Q: The target is a cyclic nucleotide-binding domain-containing protein from Planctomycetota, possibly just one domain of it: MLTRDFLRTVELFAPLSDKDADALIGIGREEIFQKGQVVFRERDPGAKLYLVLSGVVEIAKSGVSGAPAMSLARLGRGEILGEIAAFDGGPRSATAMAAVVQETRLFAWEMVDFNRYLAARPQAALIILSGLLKKLGTRLRKTSEAVQTLVRAL

The starting nanobody, numbered sequentially along its chain, is: EVQLVESGGGLVQPGGSLRLSCTTSTSLFRFMDVGWYRQAPGKQRELVASISDDGRTIYADSMKGRFTISRDNARNTVFLEMNNLTTEDTAVYYCNAFLGLLGGIPLDYWGQGTQVTVSS

Backbone model:
């Protein structure tokens, strides 16, 4: 069950006012997956945004012409998935599957409802979009440092 | 070429303990998510435990409380301490190191595996 206290632990949502946090909780719903169940498949439409409440989601890409699947990430409590396809309207770039533990609980927002929420709440939209930019910036800096480390090793 | 070298596997009695280690040559280790997977005959490979570059850990439910993952970035090494082992833990254990780079080209390295056998 998604609570305001839980949202405060998620960097993306932590700065939301109580009113904006409660409204965000009110437009989504909990979805429960058993180990091995697919949350969404590669190339599916990006219709939902998800927050992991508990459990583990494995992000993987299938190989070409029978090549083995490649695991891209493991996401746990407090992490967001599905954001890229949900915001750009494109197809899912990878498959998401409940993994590792028997039960995974996600909180899901239909993107139609989420976009309406953002449009109606400019302060909340600024907070959430700024948080996404910070997350991407952190990933970019990590990638840049990793590439620089590789180059210096040459 | 990046190499992951597992060690510490072997034969152990039920209730026993083993410590697996995995050492790598890559200078990128400190940026990588590192973990242990296992595969028993006829079964799919499954995650046992992983530890992110910032120290966050994930464990499979069946390993909860029995296994501990840790890392030593100075020695490019990840460890798995396995306690209270049962015959169901018998499998080949593989080390994995993963770095998802922006732009979708992941670095994904696997070791050759080390056998763990739990039997009387």
């Amino acid at each position: 069950m998604l609570t305001r206290d839980f949202l405060r632990t998620v960097e993306l949502f932590a700065p939301l006012s109580d009113k904006d946090a409660d409204a965000l909780i009110g437009i989504g719903r909990e979805e429960i997956f058993q180990k091995g169940q697919v949350v969404f498949r590669e190339r599916d439409p990006g219709a939902k945004l998800y927050l992991v409440l508990s459990g583990v989601v494995e992000i993987a890409k299938s190989g070409v012409s029978g090549a083995p699947a490649m695991s891209l990430a493991r996401l746990g409590r407090g992490e967001i998935l599905g954001e890229i396809a949900a915001f750009d309207g494109g197809p899912r770039s990878a498959t998401a599957m409940a993994a590792v533990v028997q039960e995974t609980r996600l909180f899901a927002w239909e993107m139609v409802d989420f976009n309406r929420y953002l449009a109606a709440r400019p302060q909340a939209a600024l907070i959430i979009l700024s948080g996404l930019l910070k997350k991407l910036g952190t990933r970019l800096r990590k990638t840049s440092e990793a590439v620089q480390t590789l180059v210096r090793a040459l | 070429e990046v190499q992951l070298v597992e060690s510490g596997g072997g034969l152990v009695q039920p209730g026993g303990s083993l410590r697996l280690s995995c050492t790598t040559s890559t200078s990128l280790f400190r940026f990588m998510d590192v973990g242990w997977y296992r595969q028993a005959p006829g079964k799919q490979r499954e995650l046992v435990a992983s530890i992110s570059d910032d120290g966050r850990t994930i464990y499979a439910d069946s390993m909860k409380g029995r296994f501990t993952i840790s890392r030593d970035n100075a020695r490019n090494t990840v460890f798995l301490e396995m306690n209270n082992l049962t015959t169901e833990d018998t499998a080949v254990y593989y080390c994995n190191a993963f770095l998802g780079l922006l732009g979708g080209i992941p670095l994904d390295y696997w070791g050759q595996g080390t056998q763990v056998t739990v039997s009387s």

A: Every structure and binding outcome here is a computed prediction rather than a measurement.

Q: Do the binder edits L28I in CDR1 and R56F in CDR2 favour or disfavour binding?

A: They are predicted to disfavour it. One reshapes a hydrophobic side chain and the other trades a positive charge for a ring. Neither this mutant nor the start docks convincingly, so contacts can't explain the loss. The start remains the best design so far.

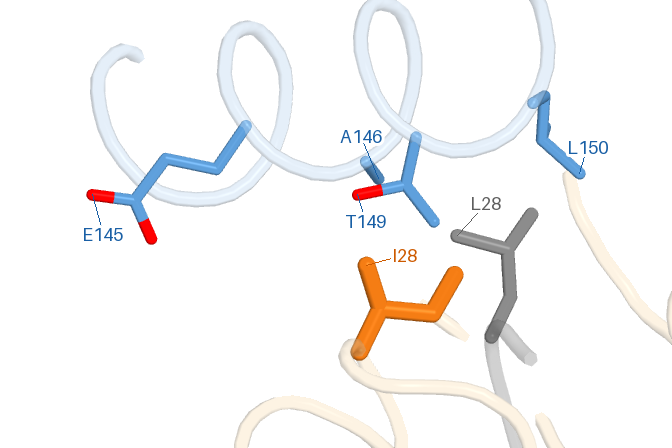
L28I near target E145, A146, T149 and L150, with the old side chain gray, the new one orange and target residues blue. The close-ups each come from a single predicted structure, whose polar contacts are dashed; the description keeps to bonds found in a majority of the models.

Q: Do F98Q and G100W, both in CDR3, compromise binding relative to the start?

A: Yes, in the prediction they do, and both are dropped. The loop loses a ring at one position and gains a larger one in place of a flexible glycine, still without finding a reliable placement.

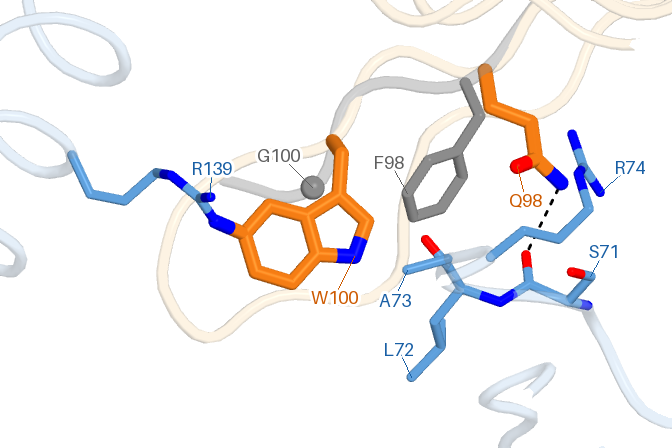
F98Q and G100W with target S71, L72, A73, R74 and R139.

Q: Does the mutant with L28S in CDR1 and L99K in CDR3 show enhanced affinity?

A: No, predicted affinity is diminished. Two leucines become polar, but with the docking still uncertain, I can't point to a lost contact.

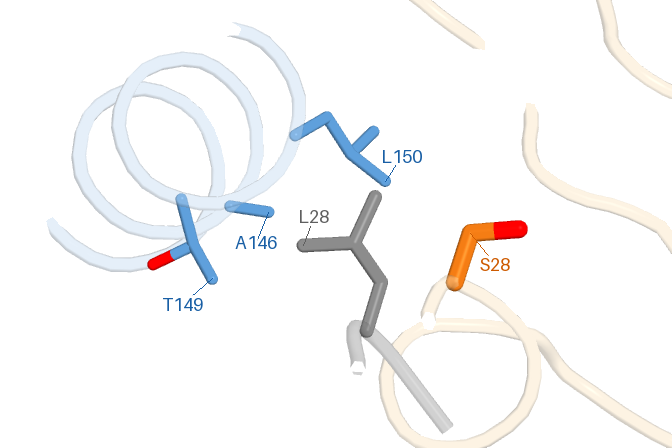
L28S with target A146, T149 and L150.

Q: Tell me whether L101Q alone affects binding.

A: It seems to: modelled binding weakens. Glutamine puts a polar amide where CDR3 had a hydrophobic tip. That hints that leucine is useful here, though neither complex is trustworthy enough to show why.

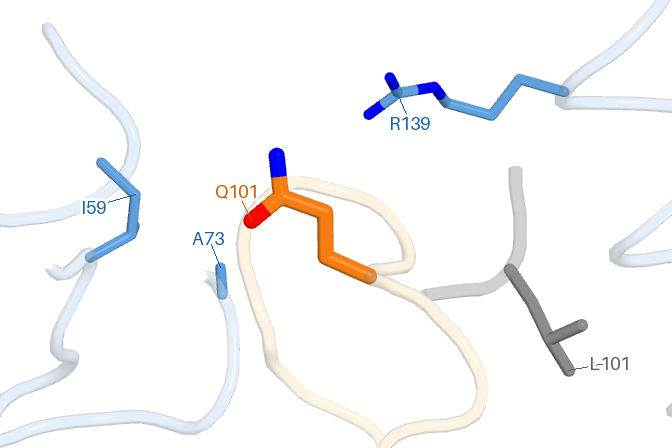
L101Q with target I59, A73 and R139, the old binder laid onto the new pose.

Q: Do L28Y in CDR1 and Y59H in CDR2 help or hinder?

A: They are expected to hinder binding. Position 28 gains a bulky ring and position 59 gets a smaller, more polar one, but no dependable interface emerges.

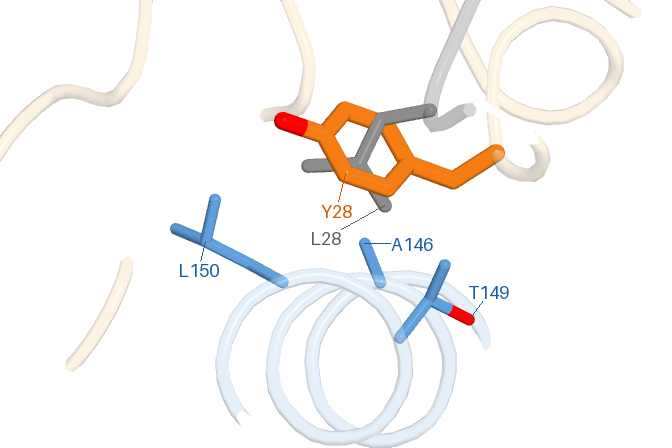
L28Y with target A146, T149 and L150.

Q: Does I58A in CDR2 compromise binding?

A: Yes, the prediction is weaker. Cutting isoleucine down to a methyl group removes hydrophobic surface, although the uncertain docking leaves open what that surface touches.

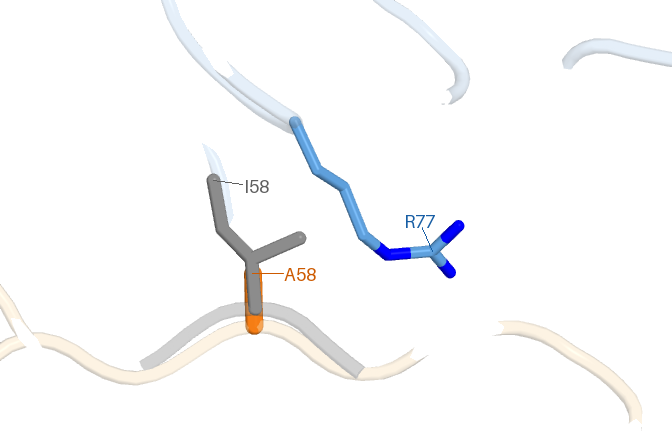
I58A with target R77, the old binder laid onto the new pose.

Q: Is affinity enhanced by L28E in CDR1 with D53F in CDR2?

A: No, computed affinity falls. One loop gains an acid while the other loses one, and the binder again has no settled position. The start is still the best design so far.

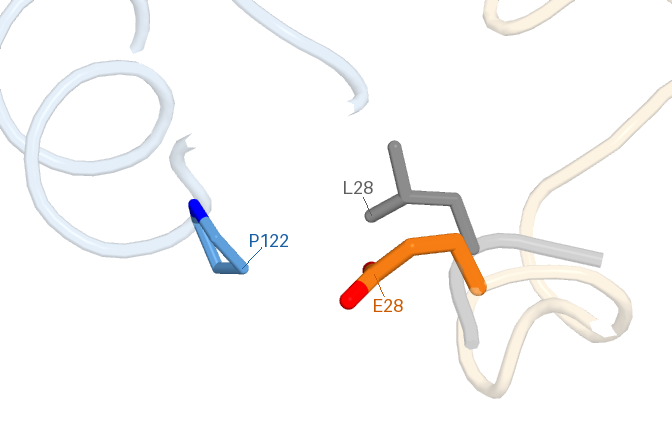
L28E with target P122, the old binder laid onto the new pose.

Q: Do P106G and L107M in CDR3 affect how the binder binds?

A: They seem to: predicted binding improves greatly, and both are carried forward. There is now a credible complex, in which binder G106 grazes target M70 and L72, and binder M107 rests against the target's helical L150. Replacing rigid proline with glycine may let the loop adopt a shape that fits, but the methionine arrives with it, so neither earns the credit alone.

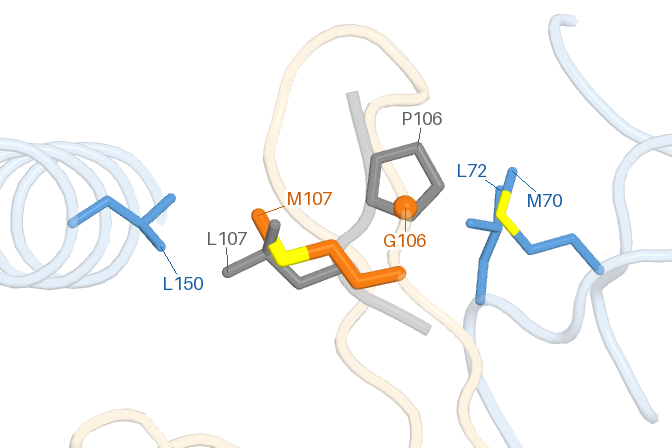
P106G and L107M with target M70, L72 and L150.

Q: On that design, do the CDR3 edits F98L and M107A favour or disfavour binding?

A: They favour it in the prediction, making this the best design so far. Binder L98 lies along the same target strand as the phenylalanine did, S71 through R74. Binder A107 gives up target L150 and only brushes M70 and S71. Meanwhile binder Y37 and S50 gain packing against target R74, and binder N96 hydrogen-bonds to it. The smaller side chains perhaps let the binder settle more closely around that arginine.

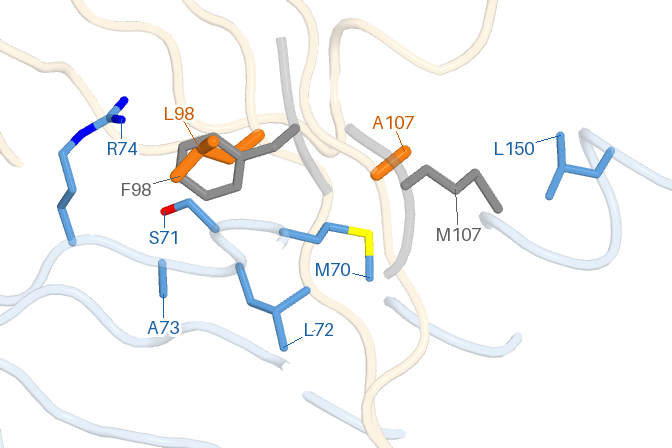
F98L and M107A with target M70, S71, L72, A73, R74 and L150.

Q: Does G104D in CDR3 compromise binding relative to the best design so far?

A: No, it's a predicted improvement, and it is kept. The glycine only skims target K61 and L72. The aspartate packs against K61, forms a salt bridge with it and hydrogen-bonds to target S93. A short acid suits this pairing of a positive charge and a hydroxyl, which probably outweighs binder D108 losing its packing on target M70.

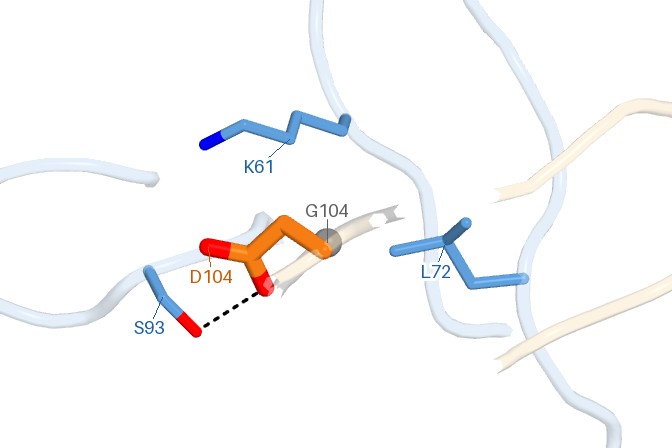
G104D with target K61, L72 and S93.

Q: Does the L101P mutant show enhanced affinity over that design?

A: No, modelled affinity is diminished, so the leucine stays. Binder L101 lies against K142, T143 and A146 of the target helix, whereas proline just reaches T143. Binder L102 picks up target V147, but CDR1 suffers: L28 leaves target A146, and F31 loses its packing and backbone hydrogen bond to target K142. As glutamine also fared worse here, the position seems to need a hydrophobic side chain with some reach.

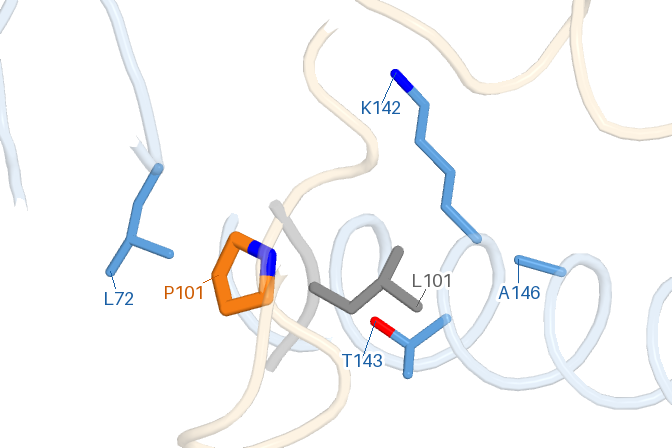
L101P with target L72, K142, T143 and A146.

Q: Tell me whether reverting two positions, with D104G and G106P, affects binding.

A: It seems to: predicted binding weakens sharply, and both are rejected. Position 104 loses the salt bridge to target K61 and the hydrogen bond to S93. Proline packs on target M70 and binder S50 gains a hydrogen bond to target R74, but those from binder F31 to target K142 and binder Y37 to target E58 disappear. The drop exceeds what the aspartate had gained, suggesting that proline adds a cost, perhaps by constraining the loop.

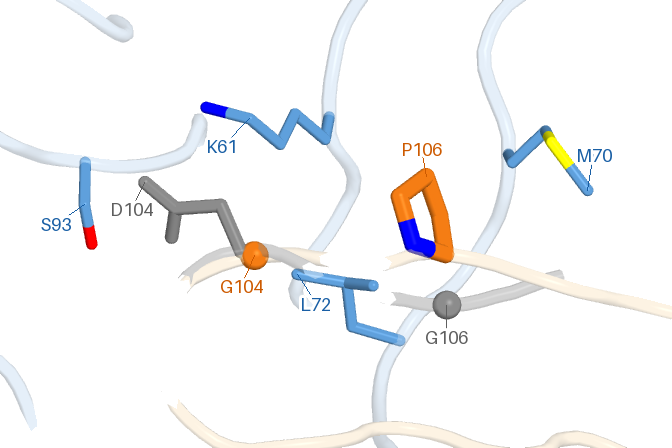
D104G and G106P with target K61, M70, L72 and S93.

Q: Does R30Y in CDR1 favour or disfavour binding?

A: It is predicted to disfavour it, so the arginine stays. Binder R30 has only a glancing contact with target T149, and tyrosine has no lasting contact. Elsewhere, binder I58 gains target V56 while binder L102 slips off target T143. These small shifts don't clearly explain the loss.

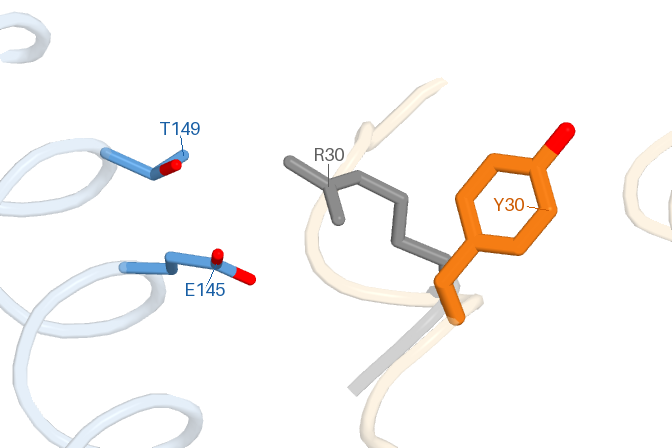
R30Y with target E145 and T149.

Q: Do L98K and D108G in CDR3 compromise binding?

A: Yes, severely in the prediction, and the binder no longer docks reliably. In the best design so far, L98 covers target S71 through R74 and D108 rests on target S71. Lysine would bring a positive charge beside target R74, while glycine removes the side chain at 108. Either could be responsible.

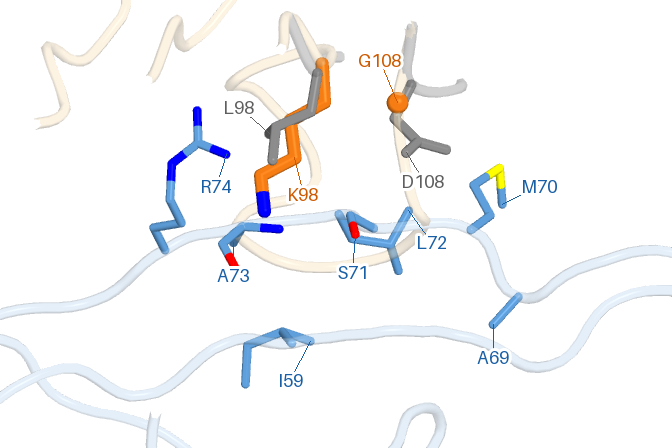
L98K and D108G with target I59 and A69 through R74, the mutant laid onto the earlier design's pose.

Q: With D108G paired with L99R instead, is affinity enhanced over the best design so far?

A: No, expected affinity is greatly diminished, and the docking is again uncertain. Binder L99 makes only light contact with target L72, so there is little direct packing to lose. The shared D108G is a suspect, but both mutants also add a positive charge near a target surface bearing lysines and arginines. Neither is carried forward.

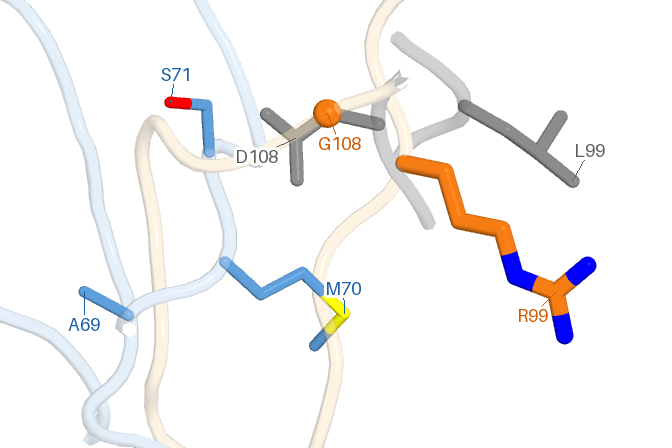
D108G and L99R with target A69, M70 and S71, the mutant laid onto the earlier design's pose.

Q: Do G100A and D104S in CDR3 affect binding?

A: They seem to: computed binding weakens, and both are dropped. Binder G100 grazes target L72 and K142, whereas alanine makes a backbone hydrogen bond to K142. Binder S50 also gains one to target R74. Serine at 104 keeps the bond to target S93 but loses the packing and salt bridge with K61. The missing charge is a plausible cause, in line with glycine's poorer showing there, though G100A may contribute.

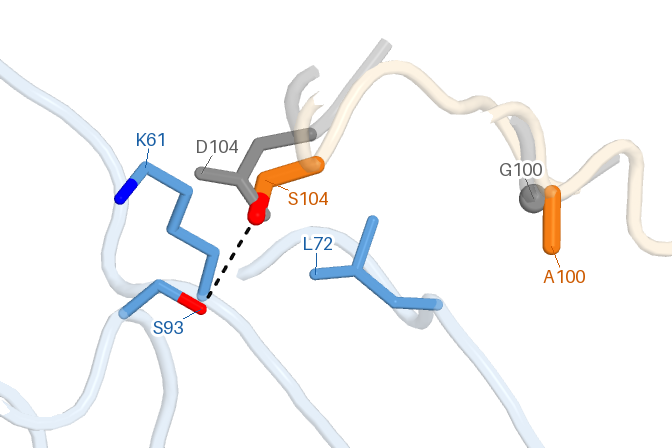
G100A and D104S with target K61, L72 and S93.

Q: Does S50W in CDR2 favour or disfavour binding?

A: It strongly disfavours it in the prediction. Both side chains pack on target R74, but with tryptophan, binder D33 loses its backbone hydrogen bond to R74, Y37 loses its bond to target E58, and E46 leaves target V101. New packing by binder L47, I58 and D61, on target V100, V56 and V101 respectively, doesn't compensate. The large ring probably crowds the polar network around the arginine.

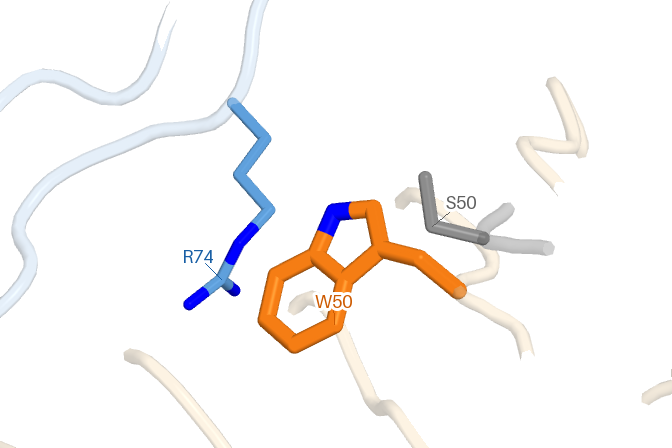
S50W with target R74.

Q: Which design comes out best overall?

A: The one carrying F98L, G104D, P106G and L107A, which has a confidently modelled interface and far better predicted binding than the start: EVQLVESGGGLVQPGGSLRLSCTTSTSLFRFMDVGWYRQAPGKQRELVASISDDGRTIYADSMKGRFTISRDNARNTVFLEMNNLTTEDTAVYYCNALLGLLGDIGADYWGQGTQVTVSS

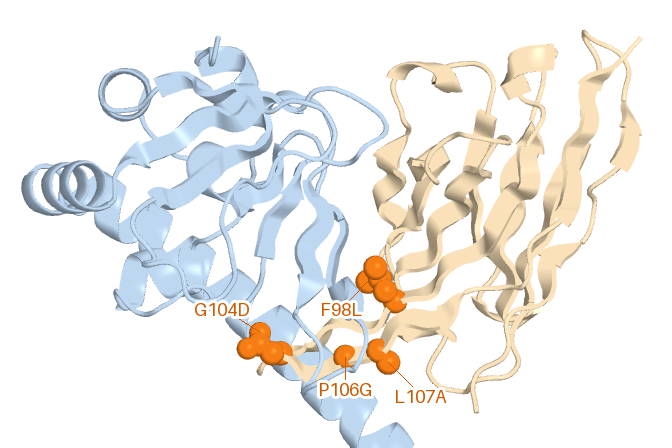
The whole final complex, with the target pale blue, the binder pale orange and side chains that differ from the start as orange spheres.

Q: What does this target want from a binder?

A: The predictions favour surrounding target R74, with hydrogen bonds from binder D33, Y37 and N96, a small side chain at 50, and packing from L47, I58 and L98. Along the target helix from R139 to L150, they favour the hydrophobic binder residues L28, F31, L101 and L102.

Charges pair up in the model: binder D104 with target K61, binder D53 with target K142, and binder R56 with target E79. Only the first is probed by a single edit. The framework contributes too, with binder E46, A60 and D61 meeting the target loop at V101 and Q102.

The predictions also favour glycine at binder 106 and, alongside L98, alanine at 107. They argue against tryptophan at 50, tyrosine at 30, proline or glutamine at 101, proline at 106, losing the acid at 104, and combining a positive charge at 98 or 99 with the removal of D108.